Antibody substitutions against a bacterial heavy-metal-associated domain

The target was a bacterial heavy-metal-associated domain-containing protein, with this sequence: MTTTTITIQGMHCDGCAQRLKQVLEREPGVERAEVSLVGGEARVTHDSQTTTSRLRQAIERAGYEAPSAT

The starting binder was an antibody Fv: VH: QVQLQQSGDDLVKPGASVKLSCKASGYTFTKHFIDWIKQRPGQGLEWIGRIFPKYGETYYNEIFKGKATLTVDISSSTAYIQLSSLSSEDSAVYFCARAGRLDGPTVYWGQGTSVTVSS VL: DIQMTQSPASLSASVGETVTITCRTSGDILFFLAWYQQKQGKSPQLLVYNANNLADGVPSRFSGSGSVTQYTLKISSLQPEDFGNYYCQHNGDLSSTFGGGTKVEIK

In silico complex, binder last:
Amino acid sequence: MTTTTITIQGMHCDGCAQRLKQVLEREPGVERAEVSLVGGEARVTHDSQTTTSRLRQAIERAGYEAPSAT
Amino acid sequence: QVQLQQSGDDLVKPGASVKLSCKASGYTFTKHFIDWIKQRPGQGLEWIGRIFPKYGETYYNEIFKGKATLTVDISSSTAYIQLSSLSSEDSAVYFCARAGRLDGPTVYWGQGTSVTVSS
Amino acid sequence: DIQMTQSPASLSASVGETVTITCRTSGDILFFLAWYQQKQGKSPQLLVYNANNLADGVPSRFSGSGSVTQYTLKISSLQPEDFGNYYCQHNGDLSSTFGGGTKVEIK
């Protein structure tokens, strides 16, 4: 299991963070996602089925920007 | 500001196909889903499907699979819906709309295109 | 998949009355419900977003409320321009669902 931290821009409500958590947790290989409105980031615990690129694309489809990941 | 301009109304024969367009302006076309919605005369709003222009990914209401095909042309910021094997049940107004963010409403709607399938 | 049940399907009311329209959902939608008004021959117009936020230019006689699986649009002191059709919408991550609609008619 690896934890990837992804910066999120454009997210402005607590409900947004909770919904994005659900979106990320449905991605194949994701065990858990913790989405912080205040921190502007997601911390995603996942296996090798999950790529940073797929996580960023899921965030983009949700209407936010994901400019960086570590 | 954000504008979705739809193609003109069509009168078509049963069994034919029609392709409707939705030209977007005033925002970054690739960053938002475009939704298509059907409304038969005197009836409610029926979601057909959506397309994410950046990746070309499509999602359909199951009842429109095989009926509707969604595409985009990024260079012209235009979304398309093709309706195949037309019948009287396909006579409706078709709206395009820019979907909100994951949690957001659908704020920006095209003016609608009326398709009439001649009896 | 979120299913949406909007009620009533129609109602009759007089100018000046207060009416409510309800949208029930099959699962928790976290306040991500919108209300639209549609006049005949026109595109839907946003009234309320995120359950209880008025869209720009919408009169304060419109209000939304609710949580989890039950949401309500209230129209206080109906005006002649308020007669028409109303729809709720939930926007999911890959799909969207509209309520069946409510026709508000003059009594």

Numbering is sequential along each chain. Antibody residues carry VH or VL, and residues without a prefix belong to the target. All structures and binding changes here were computed, and none was observed experimentally.

The site comprised a loop from G10 to C13, a helix bearing C16, R19, V23 and R26, and a second helix bearing Q57, E60 and R61, which led into the loop of G63, Y64 and E65. At the start, CDR-H2 lay against the second helix, CDR-L1 and CDR-L3 met the first, and CDR-H3 reached between them. VH K31, VH K54, VH E57 and VL D93 formed salt bridges with E65, E60, R61 and R26, respectively.

1. VH Y55F + VH R101P left predicted binding about the same, and the starting design remained the running best. In CDR-H2, VH F55 still packed on Q57 but lacked the hydroxyl that had hydrogen-bonded to E60. In CDR-H3, VH R101 had hydrogen-bonded to the G10 backbone and packed on G10, G63 and Y64, whereas proline only grazed A62 and G63. Neither hydrogen bond seemed essential here.

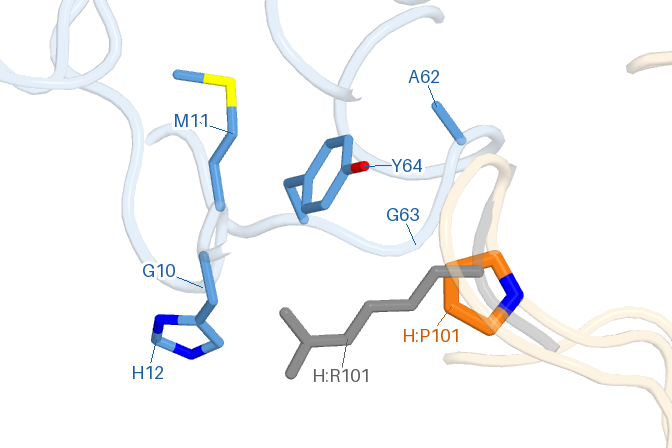
VH R101P near G10, G63 and Y64, with the old side chain gray, the new one orange and target residues blue. Throughout, dashed lines are the polar contacts of just the one model drawn; only those that persist from model to model count as bonds in the text.

2. VH R101S + VL L30D was neither favored nor disfavored by the calculation, and was not kept. VH S101 retained only the packing on G63, and VL D30 in CDR-L1 gave up the leucine's packing on Q18 and R19. Meanwhile VH D103 gained contact with M11 and H12, including a hydrogen bond to the H12 backbone, which may have offset the losses.

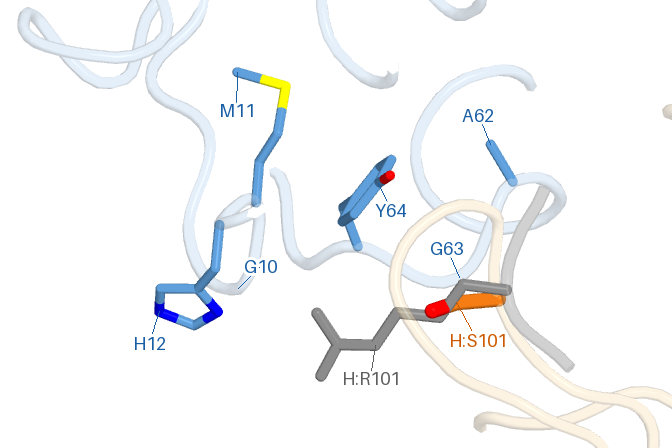
VH R101S beside G10, H12, G63 and Y64.

3. VL F32D + VL H90E made no appreciable predicted difference, so the running best stood. The VL F32 ring in CDR-L1 had covered C13, G15, C16 and R19. Aspartate reached only R19 but formed a salt bridge with it, perhaps an even trade. VL H90 had scarcely met R19, and glutamate there made no steady contact. VH R101 also moved its hydrogen bond from the G10 backbone to that of G63.

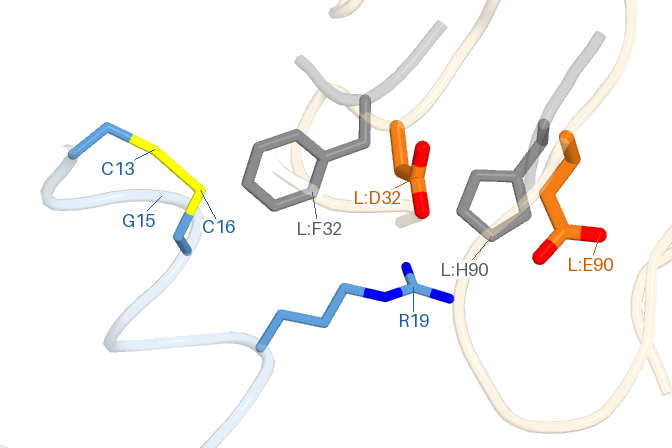
VL F32D + VL H90E with C13, G15, C16 and R19.

4. VH R101S + VL G92D was predicted to improve binding and became the running best. In CDR-L3, VL G92 had only brushed R19, while the aspartate formed salt bridges with both R19 and R26. VH S101 lost the arginine's hold on G10 and Y64. An acid facing this basic helix seems the likelier source of the gain, although it was not tested alone.

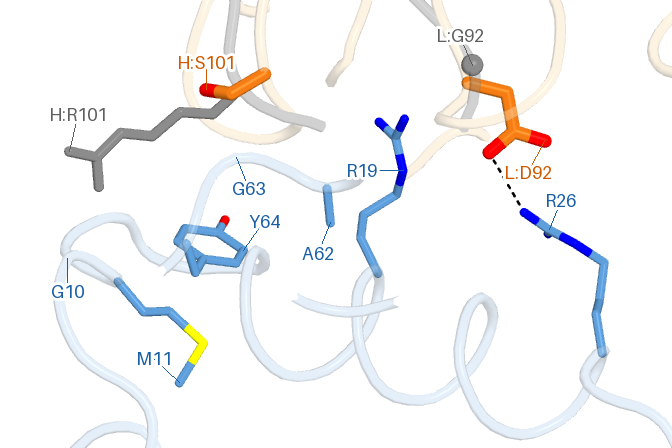
VH R101S + VL G92D with G10, R19, R26 and Y64.

5. The calculation strongly disfavored VH F52L + VH Y55T, which was discarded. VH F52 had packed on E60 and R61, and VH Y55 had lain against Q57 and hydrogen-bonded to E60. The variant could not be placed reliably, so its contacts are unknown. Removing both rings plausibly left CDR-H2 too little surface against the second helix.

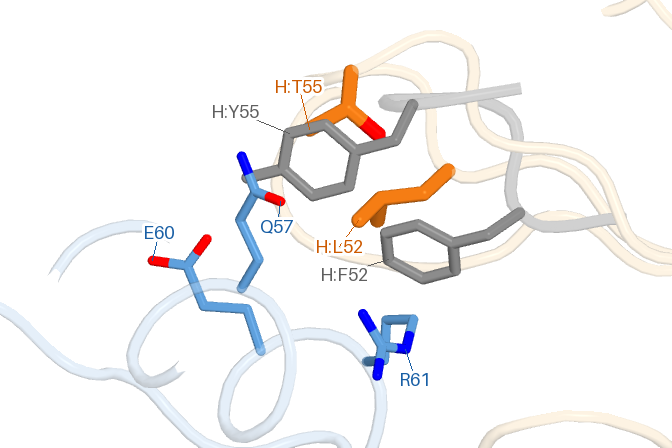
VH F52L + VH Y55T near Q57, E60 and R61.

6. VH D103G + VL D92Y was predicted to impair binding and was dropped. VH D103 had packed on C16 and Y64 and hydrogen-bonded to Y64, whereas glycine made no lasting contact. VL Y92 packed on R19 and hydrogen-bonded to it through the backbone, but the salt bridges to R19 and R26 were gone. Losing either acid could have accounted for the decline.

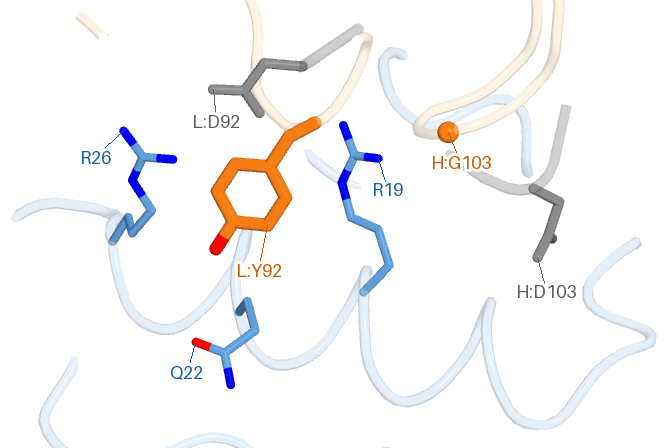
VH D103G + VL D92Y near R19, Q22 and R26, with the old binder laid onto the new pose.

7. VH D103V + VL F32Q was disfavored by the calculation, leaving the round 4 design in place. No dependable pose emerged. Valine could not have supplied the aspartate's hydrogen bond to Y64, and glutamine lacked the flat ring that had rested on G15, C16 and R19, but either explanation remains an inference.

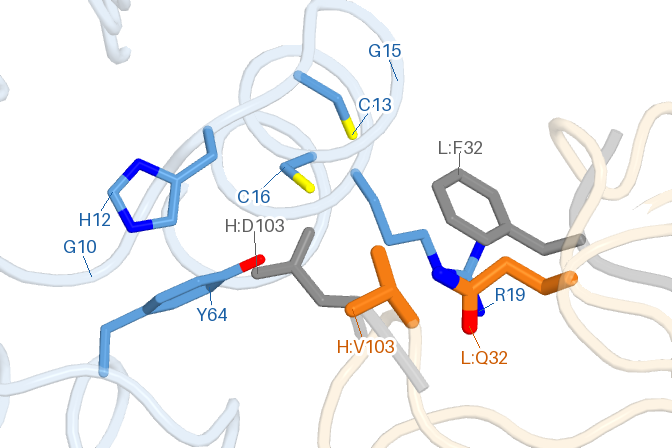
VH D103V + VL F32Q near G15, C16, R19 and Y64.

8. VH L102V + VH D103Y impaired predicted binding and was set aside. VH L102 had packed among R19, L20, A62 and Y64, with a backbone-to-backbone hydrogen bond to A62. The shorter valine met only A62 and G63, while VH Y103 lay against R19, V23 and A62 instead of C16 and Y64. The tip of CDR-H3 had apparently shifted, losing both hydrogen bonds.

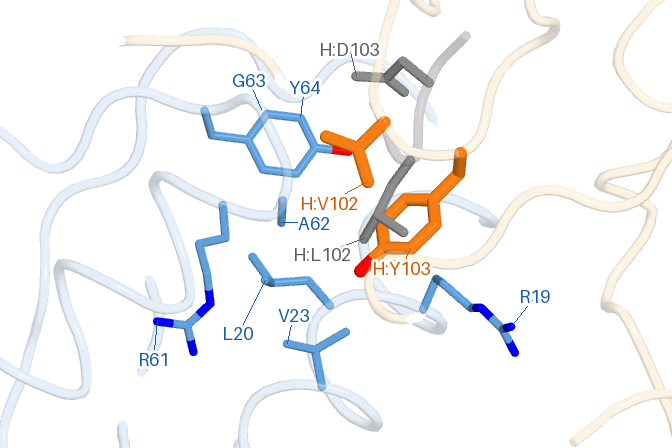
VH L102V + VH D103Y among R19, V23, A62 and Y64.

9. The calculation favored VH D103E + VL F32Y, and both substitutions were carried forward. VH E103 kept the hydrogen bond to Y64, packed on M11 in place of C16, and hydrogen-bonded to the H12 backbone. VL Y32 packed only on R19, and VL D92 lost its salt bridge to R26. The gain therefore probably reflected the longer acid reaching the target's loop.

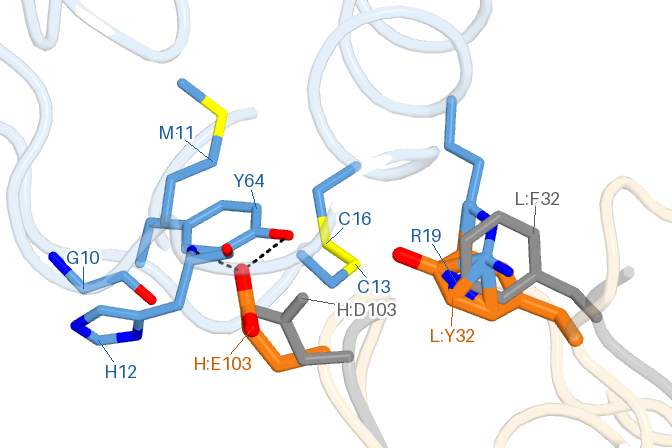
VH D103E + VL F32Y with M11, H12, R19 and Y64.

10. VH F52I + VH L102K was predicted to impair binding severely and was rejected. Its pose was too uncertain to interpret. The pair removed the ring on E60 and R61 and put a positive charge where leucine had nestled against L20, A62 and Y64, close to R19. Either change could have been costly.

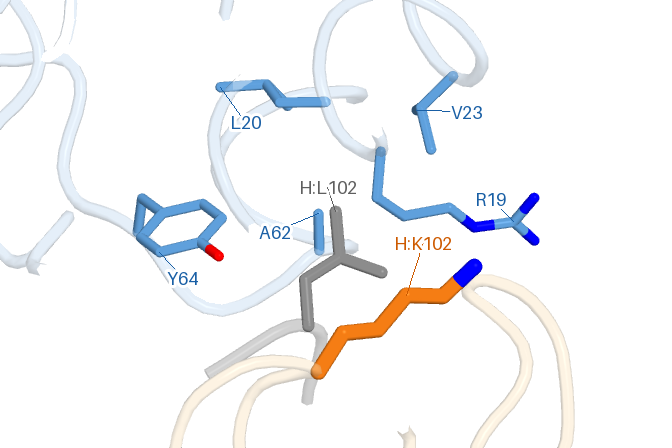
VH L102K near R19, L20, A62 and Y64.

11. VH Y55K + VL Y32N was heavily disfavored by the calculation and went no further. Again there was no trustworthy pose. Lysine might have been expected to pair with E60, but the variant lost aromatic packing on both helices, at Q57 and E60 on one and R19 on the other.

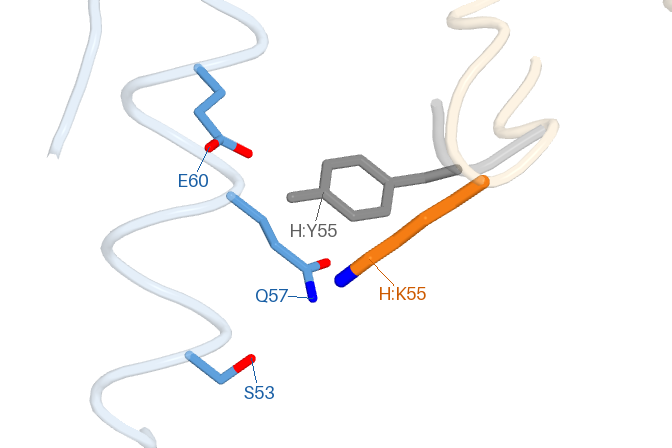
VH Y55K near S53, Q57 and E60, with the variant laid onto the earlier design's pose.

12. With VH F33L + VL D92K, predicted binding fell sharply, and the round 9 design remained the running best. VH F33 in CDR-H1 had packed on R61, and VL D92 by now only brushed R26. The variant's placement was unreliable, though repulsion between the lysine and R19 and R26 is a reasonable suspicion.

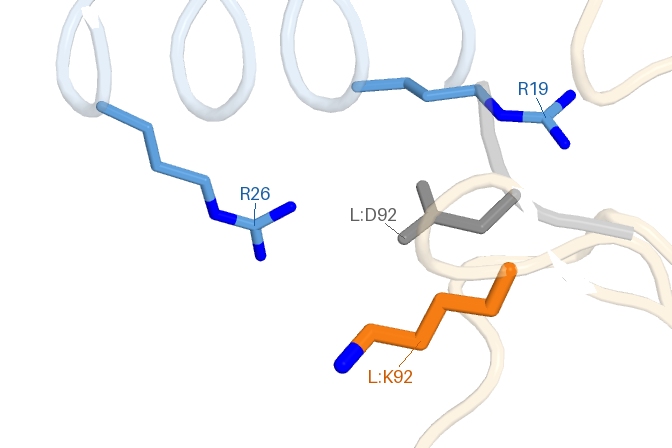
VL D92K facing R19 and R26.

13. VH F33A + VL Y32F was favored by the calculation and became the running best. VH A33 no longer touched R61, but VL L94 now packed there, perhaps using the vacated space. The restored VL F32 regained G15 and C16 alongside R19. VL D93 added a salt bridge to R19, while VH L102 lost contact with L20. The two substitutions' shares could not be separated.

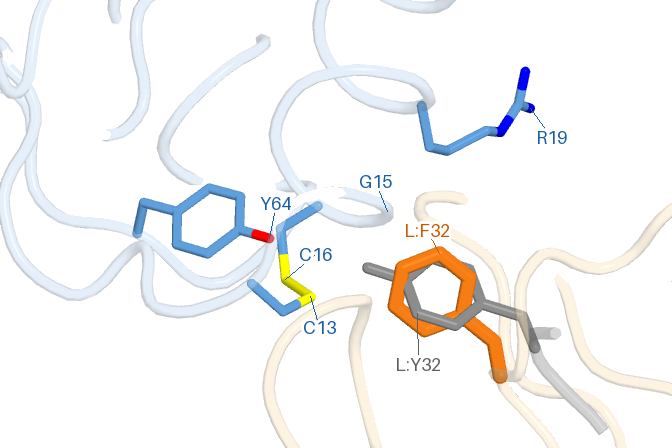
VL Y32F beside G15, C16 and R19.

14. VH I34M + VH E103D was predicted to impair binding and was not adopted. Neither residue at VH 34 in CDR-H1 made steady target contact. VH D103 kept the hydrogen bonds to H12 but lost the glutamate's packing on M11 and H12. The VL D93 bridge to R19 and VH E57 packing on R61 also disappeared. This fitted a preference for the longer acid, although methionine may have acted indirectly.

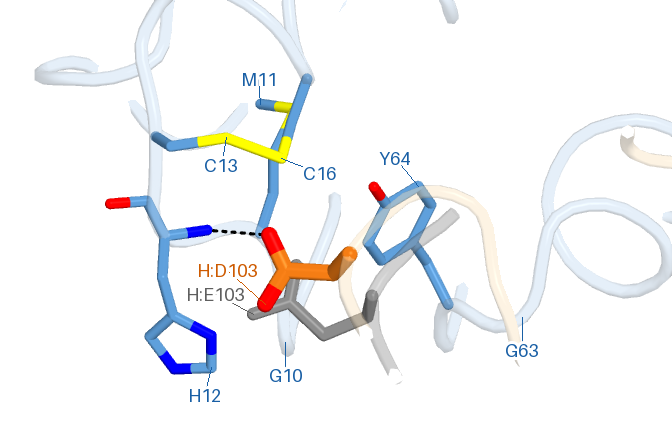
VH E103D near M11, H12, C16 and Y64.

15. The calculation disfavored VH Y55H + VH L102I, and the running best was unchanged. VH H55 only skimmed Q57 and lost the hydrogen bond to E60. VH I102 kept the leucine's contacts, adding L20 and a backbone hydrogen bond to R19. The VL D93 bridge to R19 and VH E57 packing on R61 were again lost. The contacts pointed more toward the smaller ring than the isoleucine.

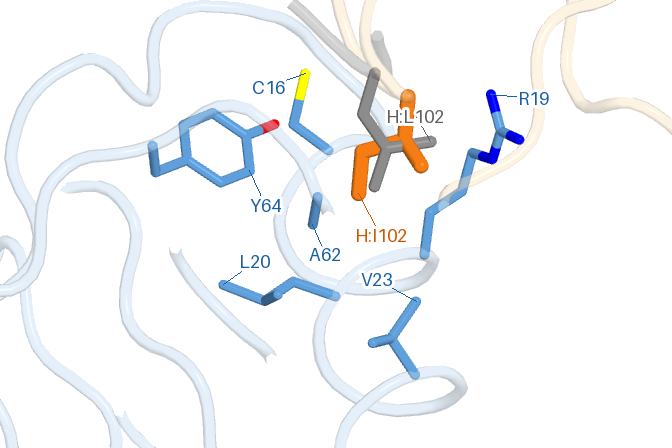
VH L102I among R19, L20, A62 and Y64.

16. VH S101R + VH G104F was predicted to improve binding and was kept. Serine had hardly reached A62 and G63. The returning arginine packed on both and hydrogen-bonded to the backbones of E60 and R61, where a positive group should suit the exposed carbonyls at a helix's end. VH F104 packed on G63 and Y64, which glycine had left untouched. Together these apparently outweighed the loss of VH L102's packing and backbone hydrogen bond with A62.

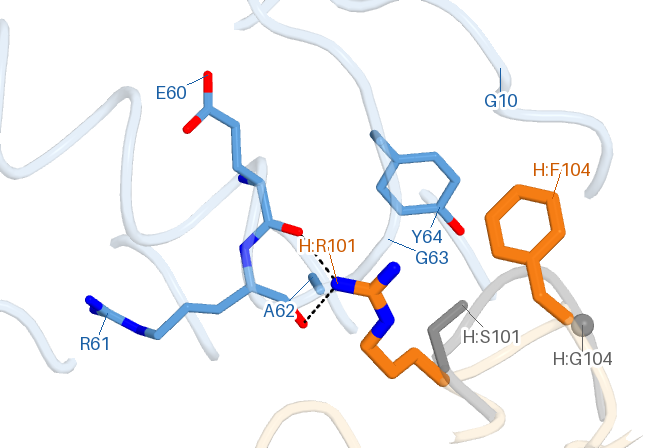
VH S101R + VH G104F with E60, R61, G63 and Y64.

The round 16 design was the best overall, with a confidently modelled interface and much better predicted binding than the start. Its net substitutions were VH F33A + VH D103E + VH G104F + VL G92D, and its sequence was: VH: QVQLQQSGDDLVKPGASVKLSCKASGYTFTKHAIDWIKQRPGQGLEWIGRIFPKYGETYYNEIFKGKATLTVDISSSTAYIQLSSLSSEDSAVYFCARAGRLEFPTVYWGQGTSVTVSS VL: DIQMTQSPASLSASVGETVTITCRTSGDILFFLAWYQQKQGKSPQLLVYNANNLADGVPSRFSGSGSVTQYTLKISSLQPEDFGNYYCQHNDDLSSTFGGGTKVEIK

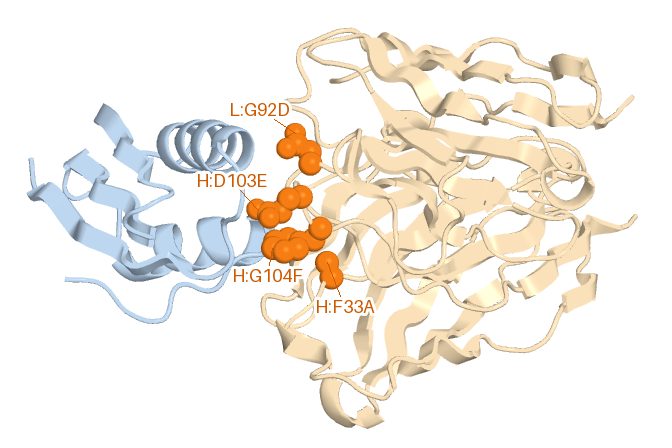
The final complex, with the target pale blue, the binder pale orange and side chains that differ from the start as orange spheres.

For this target, the predictions favored acids at VL 92 and VL 93 facing R19 and R26, and phenylalanine at VL 32 over G15, C16 and R19. In CDR-H3 they favored leucine at VH 102 against R19 and Y64, glutamate at VH 103 reaching H12 and Y64, and arginine at VH 101 together with phenylalanine at VH 104 around the end of the second helix. Large aromatic rings suited VH 52 and VH 55, flanked by charged partners for E60, R61 and E65, while VH 33 could be small. The changes to avoid, all judged in pairs, were lysine near the target's arginines, loss of the acid at VH 103, and smaller or nonaromatic replacements for the CDR-H2 rings.